Designing a minibinder against an MPN domain surface

A surface that mixes hydrocarbon with charge poses a chemical problem: a binder gains by covering the nonpolar parts, but must compensate any polar group it takes out of water. At this site, a helix carrying proline, isoleucine and several polar side chains lies near a loop bearing tryptophan and tyrosine. The target is an MPN domain-containing protein from a Chloroflexota bacterium, and the binder is a helical minibinder of 77 residues. None of these binders has been made or assayed, so all structures and binding effects are predictions.

Target sequence: MKIRRSAMETIEAHGAEGYPDEICGIMLGTQAEHVVTEVHRARNIIVERSRDRYEIDPRDHIRIQREADSKGLDILGYYHSHPDHPAQASRFDTERAWAGYVYVIVSIAEGKPVDANAFVAEEDGGPFRSEPLEVS

Starting binder sequence: NKEKDKKEAKAFEKLYEKTKKAVDKKAKELSKDELRKFIKKLIKKINKLIDKTKFTKSLSVLVEIRVFLKQNLNKLQ

Predicted starting complex, target first:
Amino acid sequence: MKIRRSAMETIEAHGAEGYPDEICGIMLGTQAEHVVTEVHRARNIIVERSRDRYEIDPRDHIRIQREADSKGLDILGYYHSHPDHPAQASRFDTERAWAGYVYVIVSIAEGKPVDANAFVAEEDGGPFRSEPLEVS
Amino acid sequence: NKEKDKKEAKAFEKLYEKTKKAVDKKAKELSKDELRKFIKKLIKKINKLIDKTKFTKSLSVLVEIRVFLKQNLNKLQ
């Protein structure tokens, strides 16, 4: 998957600003091009265990989907951060994944973005396969 | 309010299972274009339910249904 540099910078800034909590958001583009052209921050509704779990606020998902529809964009996938942990999918991440979407995980070490990886779920609930992430 | 949300969310979980079965059945019976129209009608119904729904867990289930329908719509492109 390709991602516009400005979109990747937004993900990294969001991760750094939200440290030490997991943050999340939604990636938009077109199915035809498979390029993430913009991203939208979402609220993580997991309060008690927000350092190692996330769930996108459904109200943010609804708002962002409507905005995408108005622009002729598609949801291509989702992103979230791993504060002080590798950019690798946890069992929690895998079990909640929807088939056909790309999941970008950004590792934030001591408040700084240090790694990012992309994954695609082969079926709802996984397994994940790695997907090349190309910033352009 | 929590109890009303749980009851409503459970009802929407049943709707999700019904929706999965309906899409699977129609995929065997309809042309690509007809299936696309059927799925778009379902999305419109889910959007109306979303507009009426206030509770977070209930909305989460409706979002899941909409994502499922969009996944199936995208496969027809």
């Amino acid at each position: 998957m390709k991602i516009r540099r400005s979109a990747m910078e937004t993900i990294e800034a969001h991760g750094a600003e939200g440290y030490p909590d997991e943050i999340c958001g939604i990636m938009l583009g077109t199915q035809a091009e498979h390029v993430v052209t913009e991203v939208h921050r979402a609220r993580n509704i997991i309060v008690e265990r927000s350092r190692d779990r996330y769930e996108i606020d459904p109200r943010d998902h609804i708002r962002i989907q409507r905005e995408a529809d108005s622009k002729g964009l598609d949801i291509l996938g989702y992103y979230h951060s791993h504060p002080d942990h590798p950019a690798q999918a946890s069992r929690f991440d895998t079990e909640r994944a929807w088939a056909g979407y790309v999941y970008v995980i950004v590792s934030i070490a001591e408040g700084k973005p240090v790694d990012a990886n992309a994954f695609v779920a082969e079926e709802d609930g996984g397994p994940f396969r790695s997907e090349p992430l190309e910033v352009s | 309010n929590k109890e009303k949300d749980k009851k409503e969310a459970k009802a929407f979980e049943k709707l999700y299972e019904k929706t999965k079965k309906a899409v699977d059945k129609k995929a065997k019976e309809l042309s690509k274009d007809e299936l696309r129209k059927f799925i778009k009608k379902l999305i419109k119904k889910i959007n109306k339910l979303i507009d009426k729904t206030k509770f977070t867990k209930s909305l989460s289930v409706l979002v899941e249904i909409r994502v499922f329908l969009k996944q199936n719509l995208n496969k027809l492109q």

In the starting model, the binder's third helix runs along the target helix spanning P58 to D69 and reaches the target loop from W98 to Y101. The binder's second helix and the loop after it also meet that target helix. Each round makes one or more substitutions in the binder and compares the result with the incumbent, the best design so far.

Round 1. V to L at position 63 is predicted to be very harmful. The binder's V63, in the third helix, rests against P58, H61 and I62 of the target, and leucine reaches the same residues. Nearby, the binder's L59 picks up target I62, while its S60 loses its packing against target P58. The site probably has room for a compact side chain, and the longer leucine shifts the helix out of its preferred fit. The starting design stays.

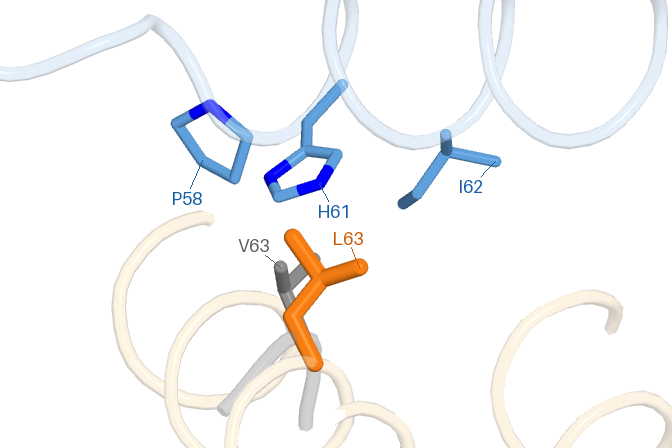
V to L at position 63 beside target P58, H61 and I62, with the old side chain in gray, the new one in orange and target residues in blue. Here and below, any dashes link polar atoms that lie close in one sampled model; some don't hold up in repeat predictions, and the text doesn't count them.

Round 2. Changing D to G at position 51 is predicted to be severely harmful. In the second helix, the binder's D51 forms a salt bridge with the target's R66. With glycine, the complex cannot be modelled reliably, so there are no new contacts to read. Glycine both removes the charge and tends to destabilize helices, and either effect could be responsible. D51 is retained.

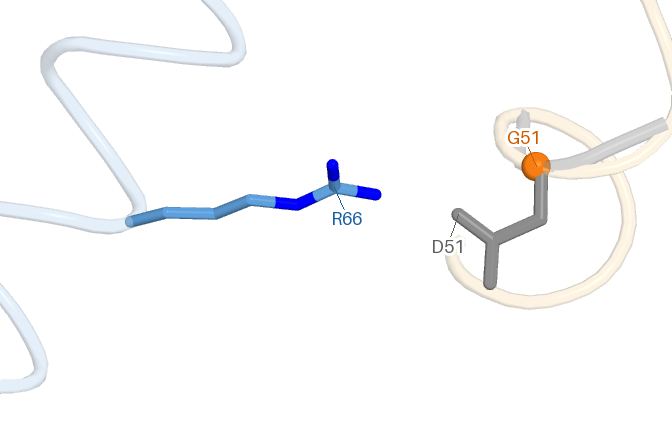
D to G at position 51 near target R66, with the variant laid onto the earlier design's pose.

Round 3. F to D at position 55 and Q to L at position 71 are together predicted to be helpful. Binder position 55, in the loop before the third helix, only grazes target R59 with either side chain. In the third helix, Q71 donates a hydrogen bond to the backbone of target A99 and leans on Y101. Leucine gives up that bond but lies against target W98, G100 and Y101, and the binder's F68 now meets W98 too. Nonpolar cover for the aromatic loop is a plausible explanation, although the two substitutions are not tested apart. Both enter the incumbent.

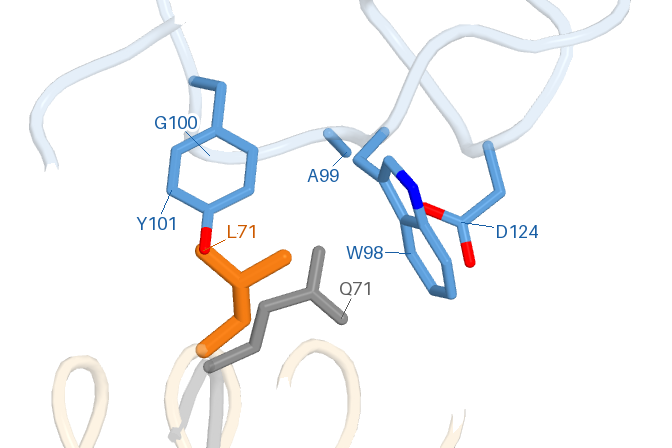
Q to L at position 71, shown with target W98, A99, G100 and Y101.

Round 4. R to Y at position 66, paired with N to D at position 74, is predicted to be harmless but brings no gain. The binder's R66, in the third helix, has a hydrogen bond to target Q65 and a salt bridge to D69; tyrosine keeps only the packing against Q65. Farther along, aspartate at 74 makes less contact with target Q31 than asparagine does, while the binder's S60 gains a hydrogen bond to target E55. Either the lost interactions matter little or the new bond offsets them. Neither substitution is kept.

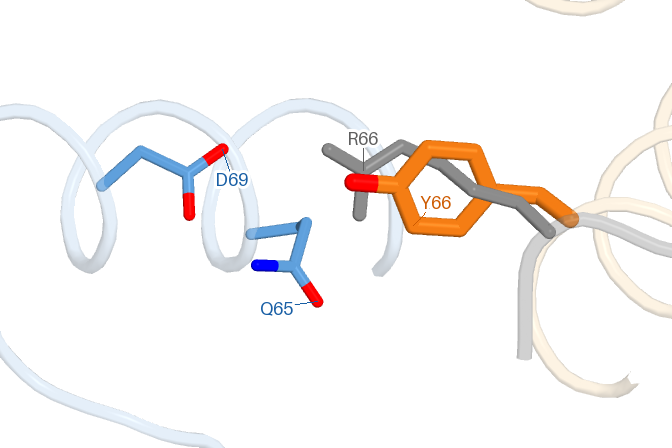
R to Y at binder position 66, next to target Q65 and D69.

Round 5. The substitution of L to F at position 59 is predicted to be strongly harmful. The binder's L59, early in the third helix, lies against target P58 and R59. Phenylalanine keeps these and adds I62, which the binder's R66 now touches as well. However, the binder's T56 loses its contact with P58 and its hydrogen bond to R59, and V63 loses I62. The rigid ring appears to win its own contact by displacing its neighbors, a reminder to judge a side chain by its surroundings. Leucine stays.

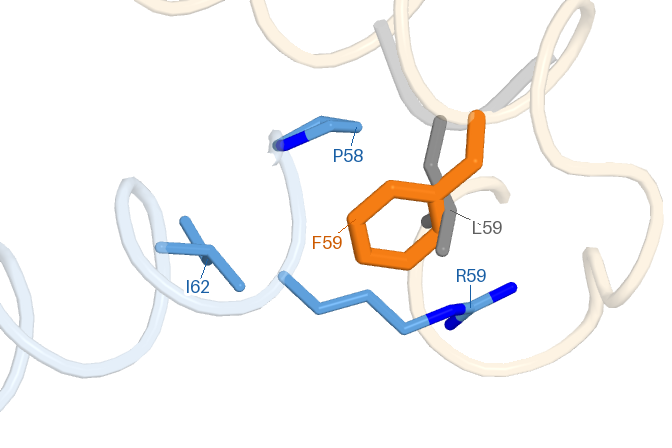
L to F at position 59 among target P58, R59 and I62.

Round 6. L to A at position 59 with E to D at position 64 is predicted to be very harmful. Alanine still touches target P58 but no longer reaches R59. At binder position 64, also in the third helix, glutamate and aspartate both contact target W98. A gap left by the smaller residue at 59 would fit the result, and suggests that this site needs a side chain of about leucine's size. Aspartate is also a poorer helix former than glutamate, so the blame cannot be assigned to one substitution. Both are discarded.

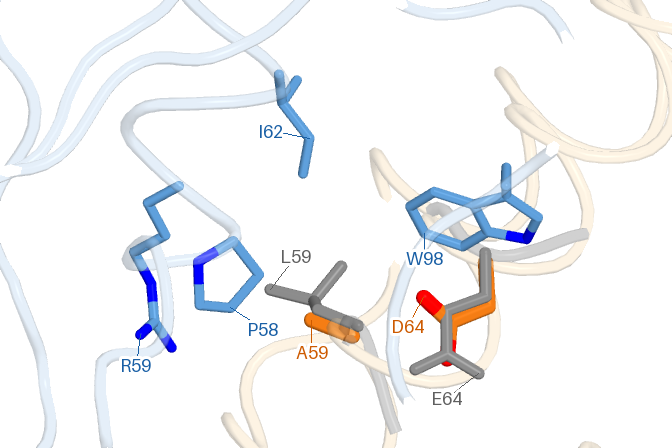
L to A at position 59 and E to D at position 64, with target P58, R59, I62 and W98.

Round 7. For I to V at position 50 and L to M at position 71, the combined effect is predicted to be neutral. In the binder's second helix, valine preserves isoleucine's contact with target I62. Methionine at 71 keeps target G100 and Y101 but loses W98. Both positions seem to allow some variation in nonpolar shape, and the contact between position 71 and W98 appears dispensable. The incumbent keeps I50 and L71.

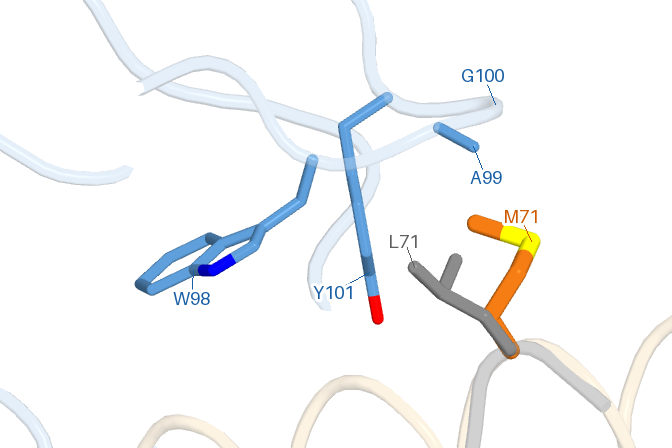
L to M at position 71 beside target W98, A99, G100 and Y101.

Round 8. K to Y at position 70 is predicted to be helpful. The binder's K70, in the third helix, has no lasting contact with the target. Tyrosine lies against target Q65 and makes a hydrogen bond to D69, while the binder's R66 gives up its hydrogen bond to Q65. Tyrosine probably suits this polar stretch because its ring covers the glutamine while its hydroxyl partners the carboxylate. As the only substitution in this round, Y70 accounts for the gain, and it is carried forward.

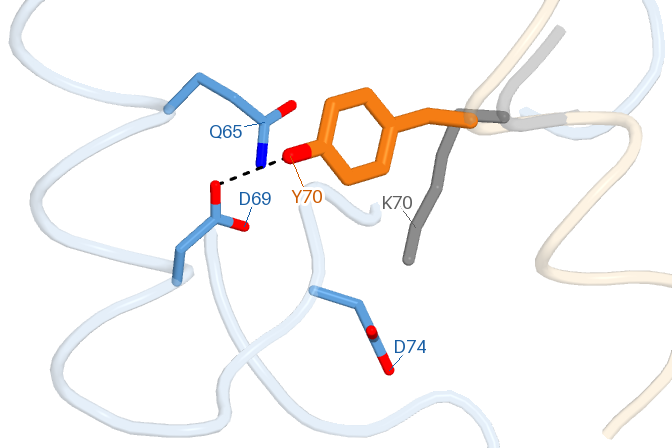
K to Y at position 70, shown with target Q65, D69 and D74.

Round 9. Replacing K with E at position 57 is predicted to be harmless, with no benefit. This binder position lies near the start of the third helix, and neither side chain engages the target steadily. Even a charge reversal can pass unnoticed beside an interface, presumably because both residues remain in water. K57 stays.

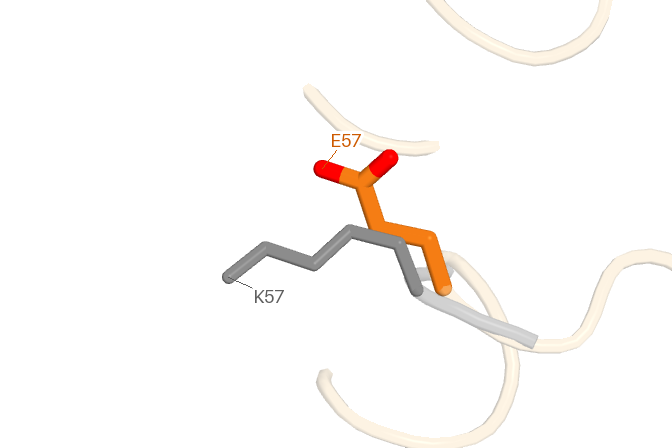
K to E at position 57, with no target residue close enough to be drawn.

Round 10. A to S at position 27 is predicted to be inconsequential. The position is in the binder's first helix, away from the target with either residue. The added hydroxyl has no target partner, and the fold seems to tolerate it. The incumbent is unchanged.

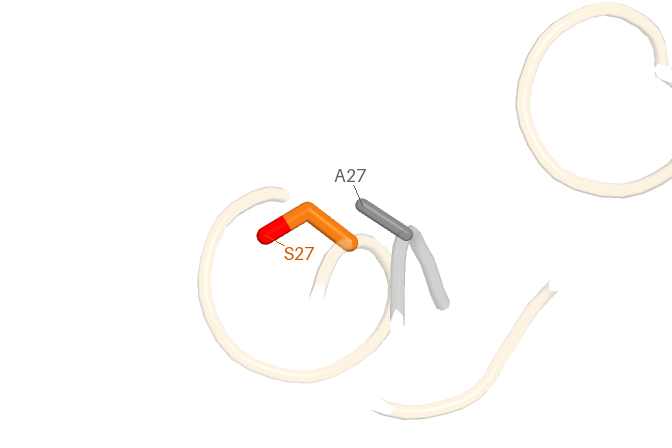
A to S at position 27, where no target residue is near enough to be shown.

Round 11. Together, S to L at position 60 and N to H at position 74 are predicted to be neutral. The binder's S60, in the third helix, only brushes target E55 and P58, whereas leucine settles against both and reaches I45. Histidine at 74 keeps the contact with target Q31, adds a hydrogen bond to it and touches target D74. The richer contacts do not explain the flat result, though the cost of shielding acidic groups from water may offset them. The pair is not adopted.

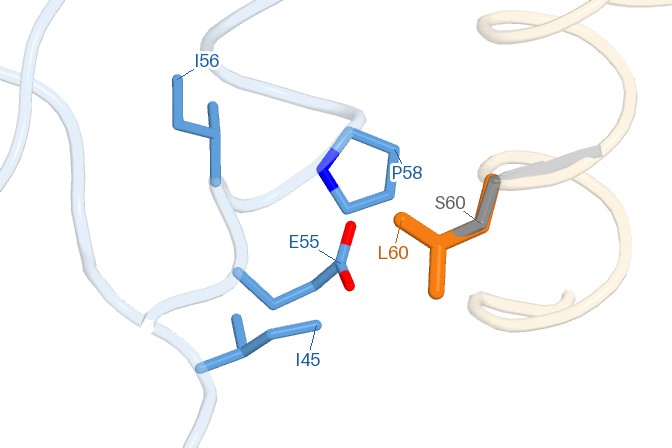
S to L at position 60 with target I45, E55, I56 and P58.

Round 12. With V to K at position 63, the change is predicted to be severely harmful. The binder's valine fits against target P58, H61 and I62, but the lysine variant yields no trustworthy arrangement of the complex. Lysine would bring a long, charged side chain into a largely nonpolar site. Since uncharged leucine also fares badly here, size may matter as well as charge. V63 remains.

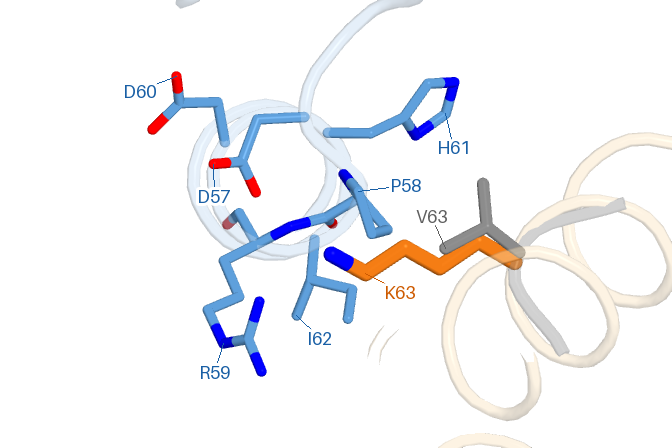
V to K at position 63, with the variant laid onto the earlier design's pose, among target residues including P58, H61 and I62.

Round 13. S to K at position 60, combined with R to N at position 66, is predicted to be helpful. Lysine reaches target E55, which serine only skims, lying along it and forming a salt bridge. The binder's R66, by now merely resting on target Q65, gives way to an asparagine with no persistent target contact. The new charge pair may contribute, as may the removal of a bulky arginine one turn from the binder's Y70, but this round cannot separate them. Both substitutions join the incumbent.

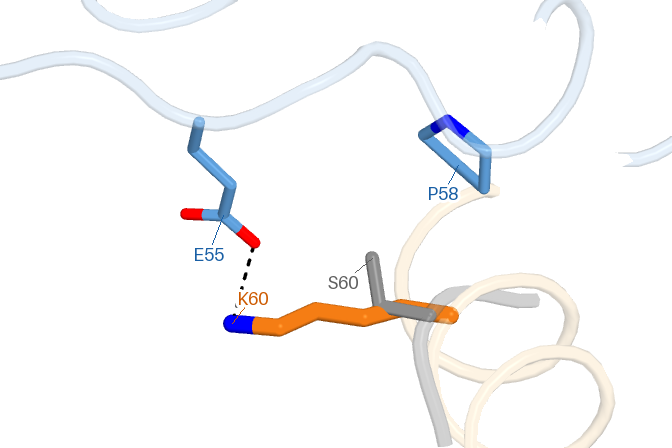
S to K at position 60 near target E55 and P58.

Round 14. The change of Y to E at position 16 is predicted to be harmless and no more. From the first helix, the binder's Y16 makes only glancing contact with target W98, and glutamate makes none that lasts. So marginal a contact probably contributes little, even between aromatic residues. Y16 is kept.

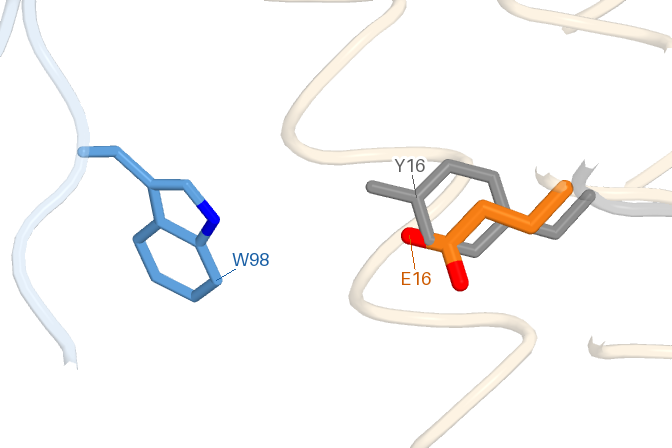
Y to E at position 16, shown with target W98.

Round 15. K to I at position 60 is predicted to be neutral. The binder loses its salt bridge and packing with target E55, and isoleucine rests on P58 instead. The salt bridge is therefore not essential in the model, which cautions against crediting it alone for round 13. Nonpolar contact with proline may be an even trade for an exposed charge pair. K60 stays in the incumbent.

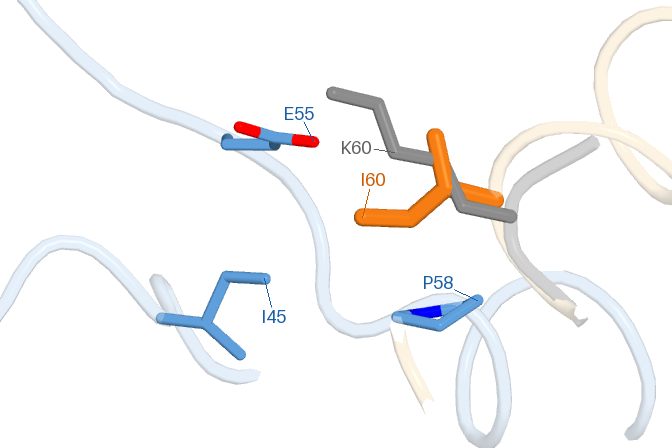
K to I at position 60 beside target I45, E55 and P58.

Round 16. N to W at position 47 and N to L at position 74 are jointly predicted to be harmless, without improvement. In the binder's second helix, N47 scarcely reaches target R66, while tryptophan spreads over target I62, Q65 and R66. Leucine at 74 keeps target Q31 and adds target D74. Meanwhile the binder's L59 shifts from target P58 to I62. That shift may cancel the added coverage, but the contacts do not settle the matter. Neither substitution is retained.

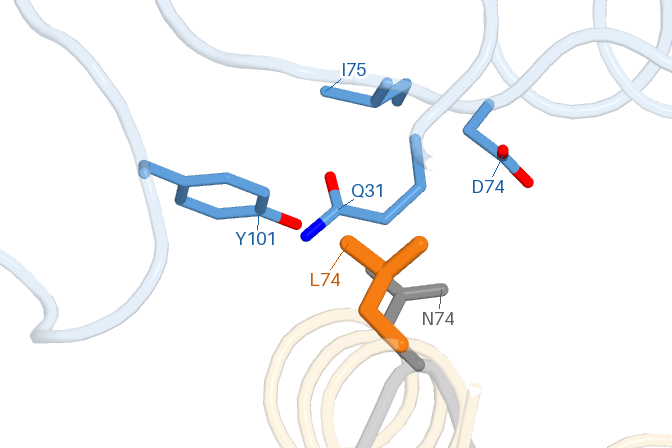
N to L at binder position 74, with target Q31, D74, I75 and Y101.

The best design overall is the incumbent from round 13, which is predicted to be a large improvement on the start and has a confidently modelled interface. It carries F to D at position 55, S to K at position 60, R to N at position 66, K to Y at position 70 and Q to L at position 71.

Final binder sequence: NKEKDKKEAKAFEKLYEKTKKAVDKKAKELSKDELRKFIKKLIKKINKLIDKTKDTKSLKVLVEINVFLYLNLNKLQ

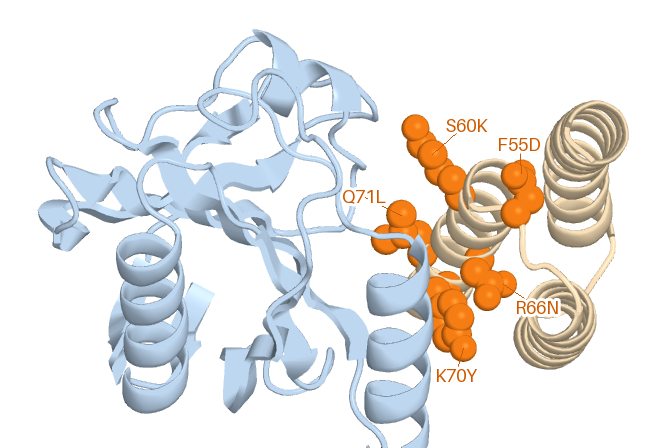
The whole final complex, with the target in pale blue, the binder in pale orange and the side chains that differ from the start as orange spheres.

On this target, the predictions favor a closely fitted nonpolar center. The binder's V63 and L59 cover the target helix around P58, H61 and I62, supported by isoleucine or valine at binder position 50. Beside them, the binder's T56 and the backbone of K54 make hydrogen bonds to target R59, and the binder's D51 pairs with target R66.

Farther along, the predictions favor tyrosine at binder position 70, against target Q65 and D69. The target's W98 to Y101 loop is covered by the binder's V67, F68 and L71, with methionine apparently acceptable at 71. Binder position 60 can take either lysine facing target E55 or isoleucine facing P58, and position 66 needs no arginine. Extra contacts from positions 47 and 74 bring no predicted gain in the combinations tried.

The substitutions to avoid, according to the models, are a longer or charged side chain at binder position 63, phenylalanine at 59, glycine at 51, and alanine at 59 combined with aspartate at 64.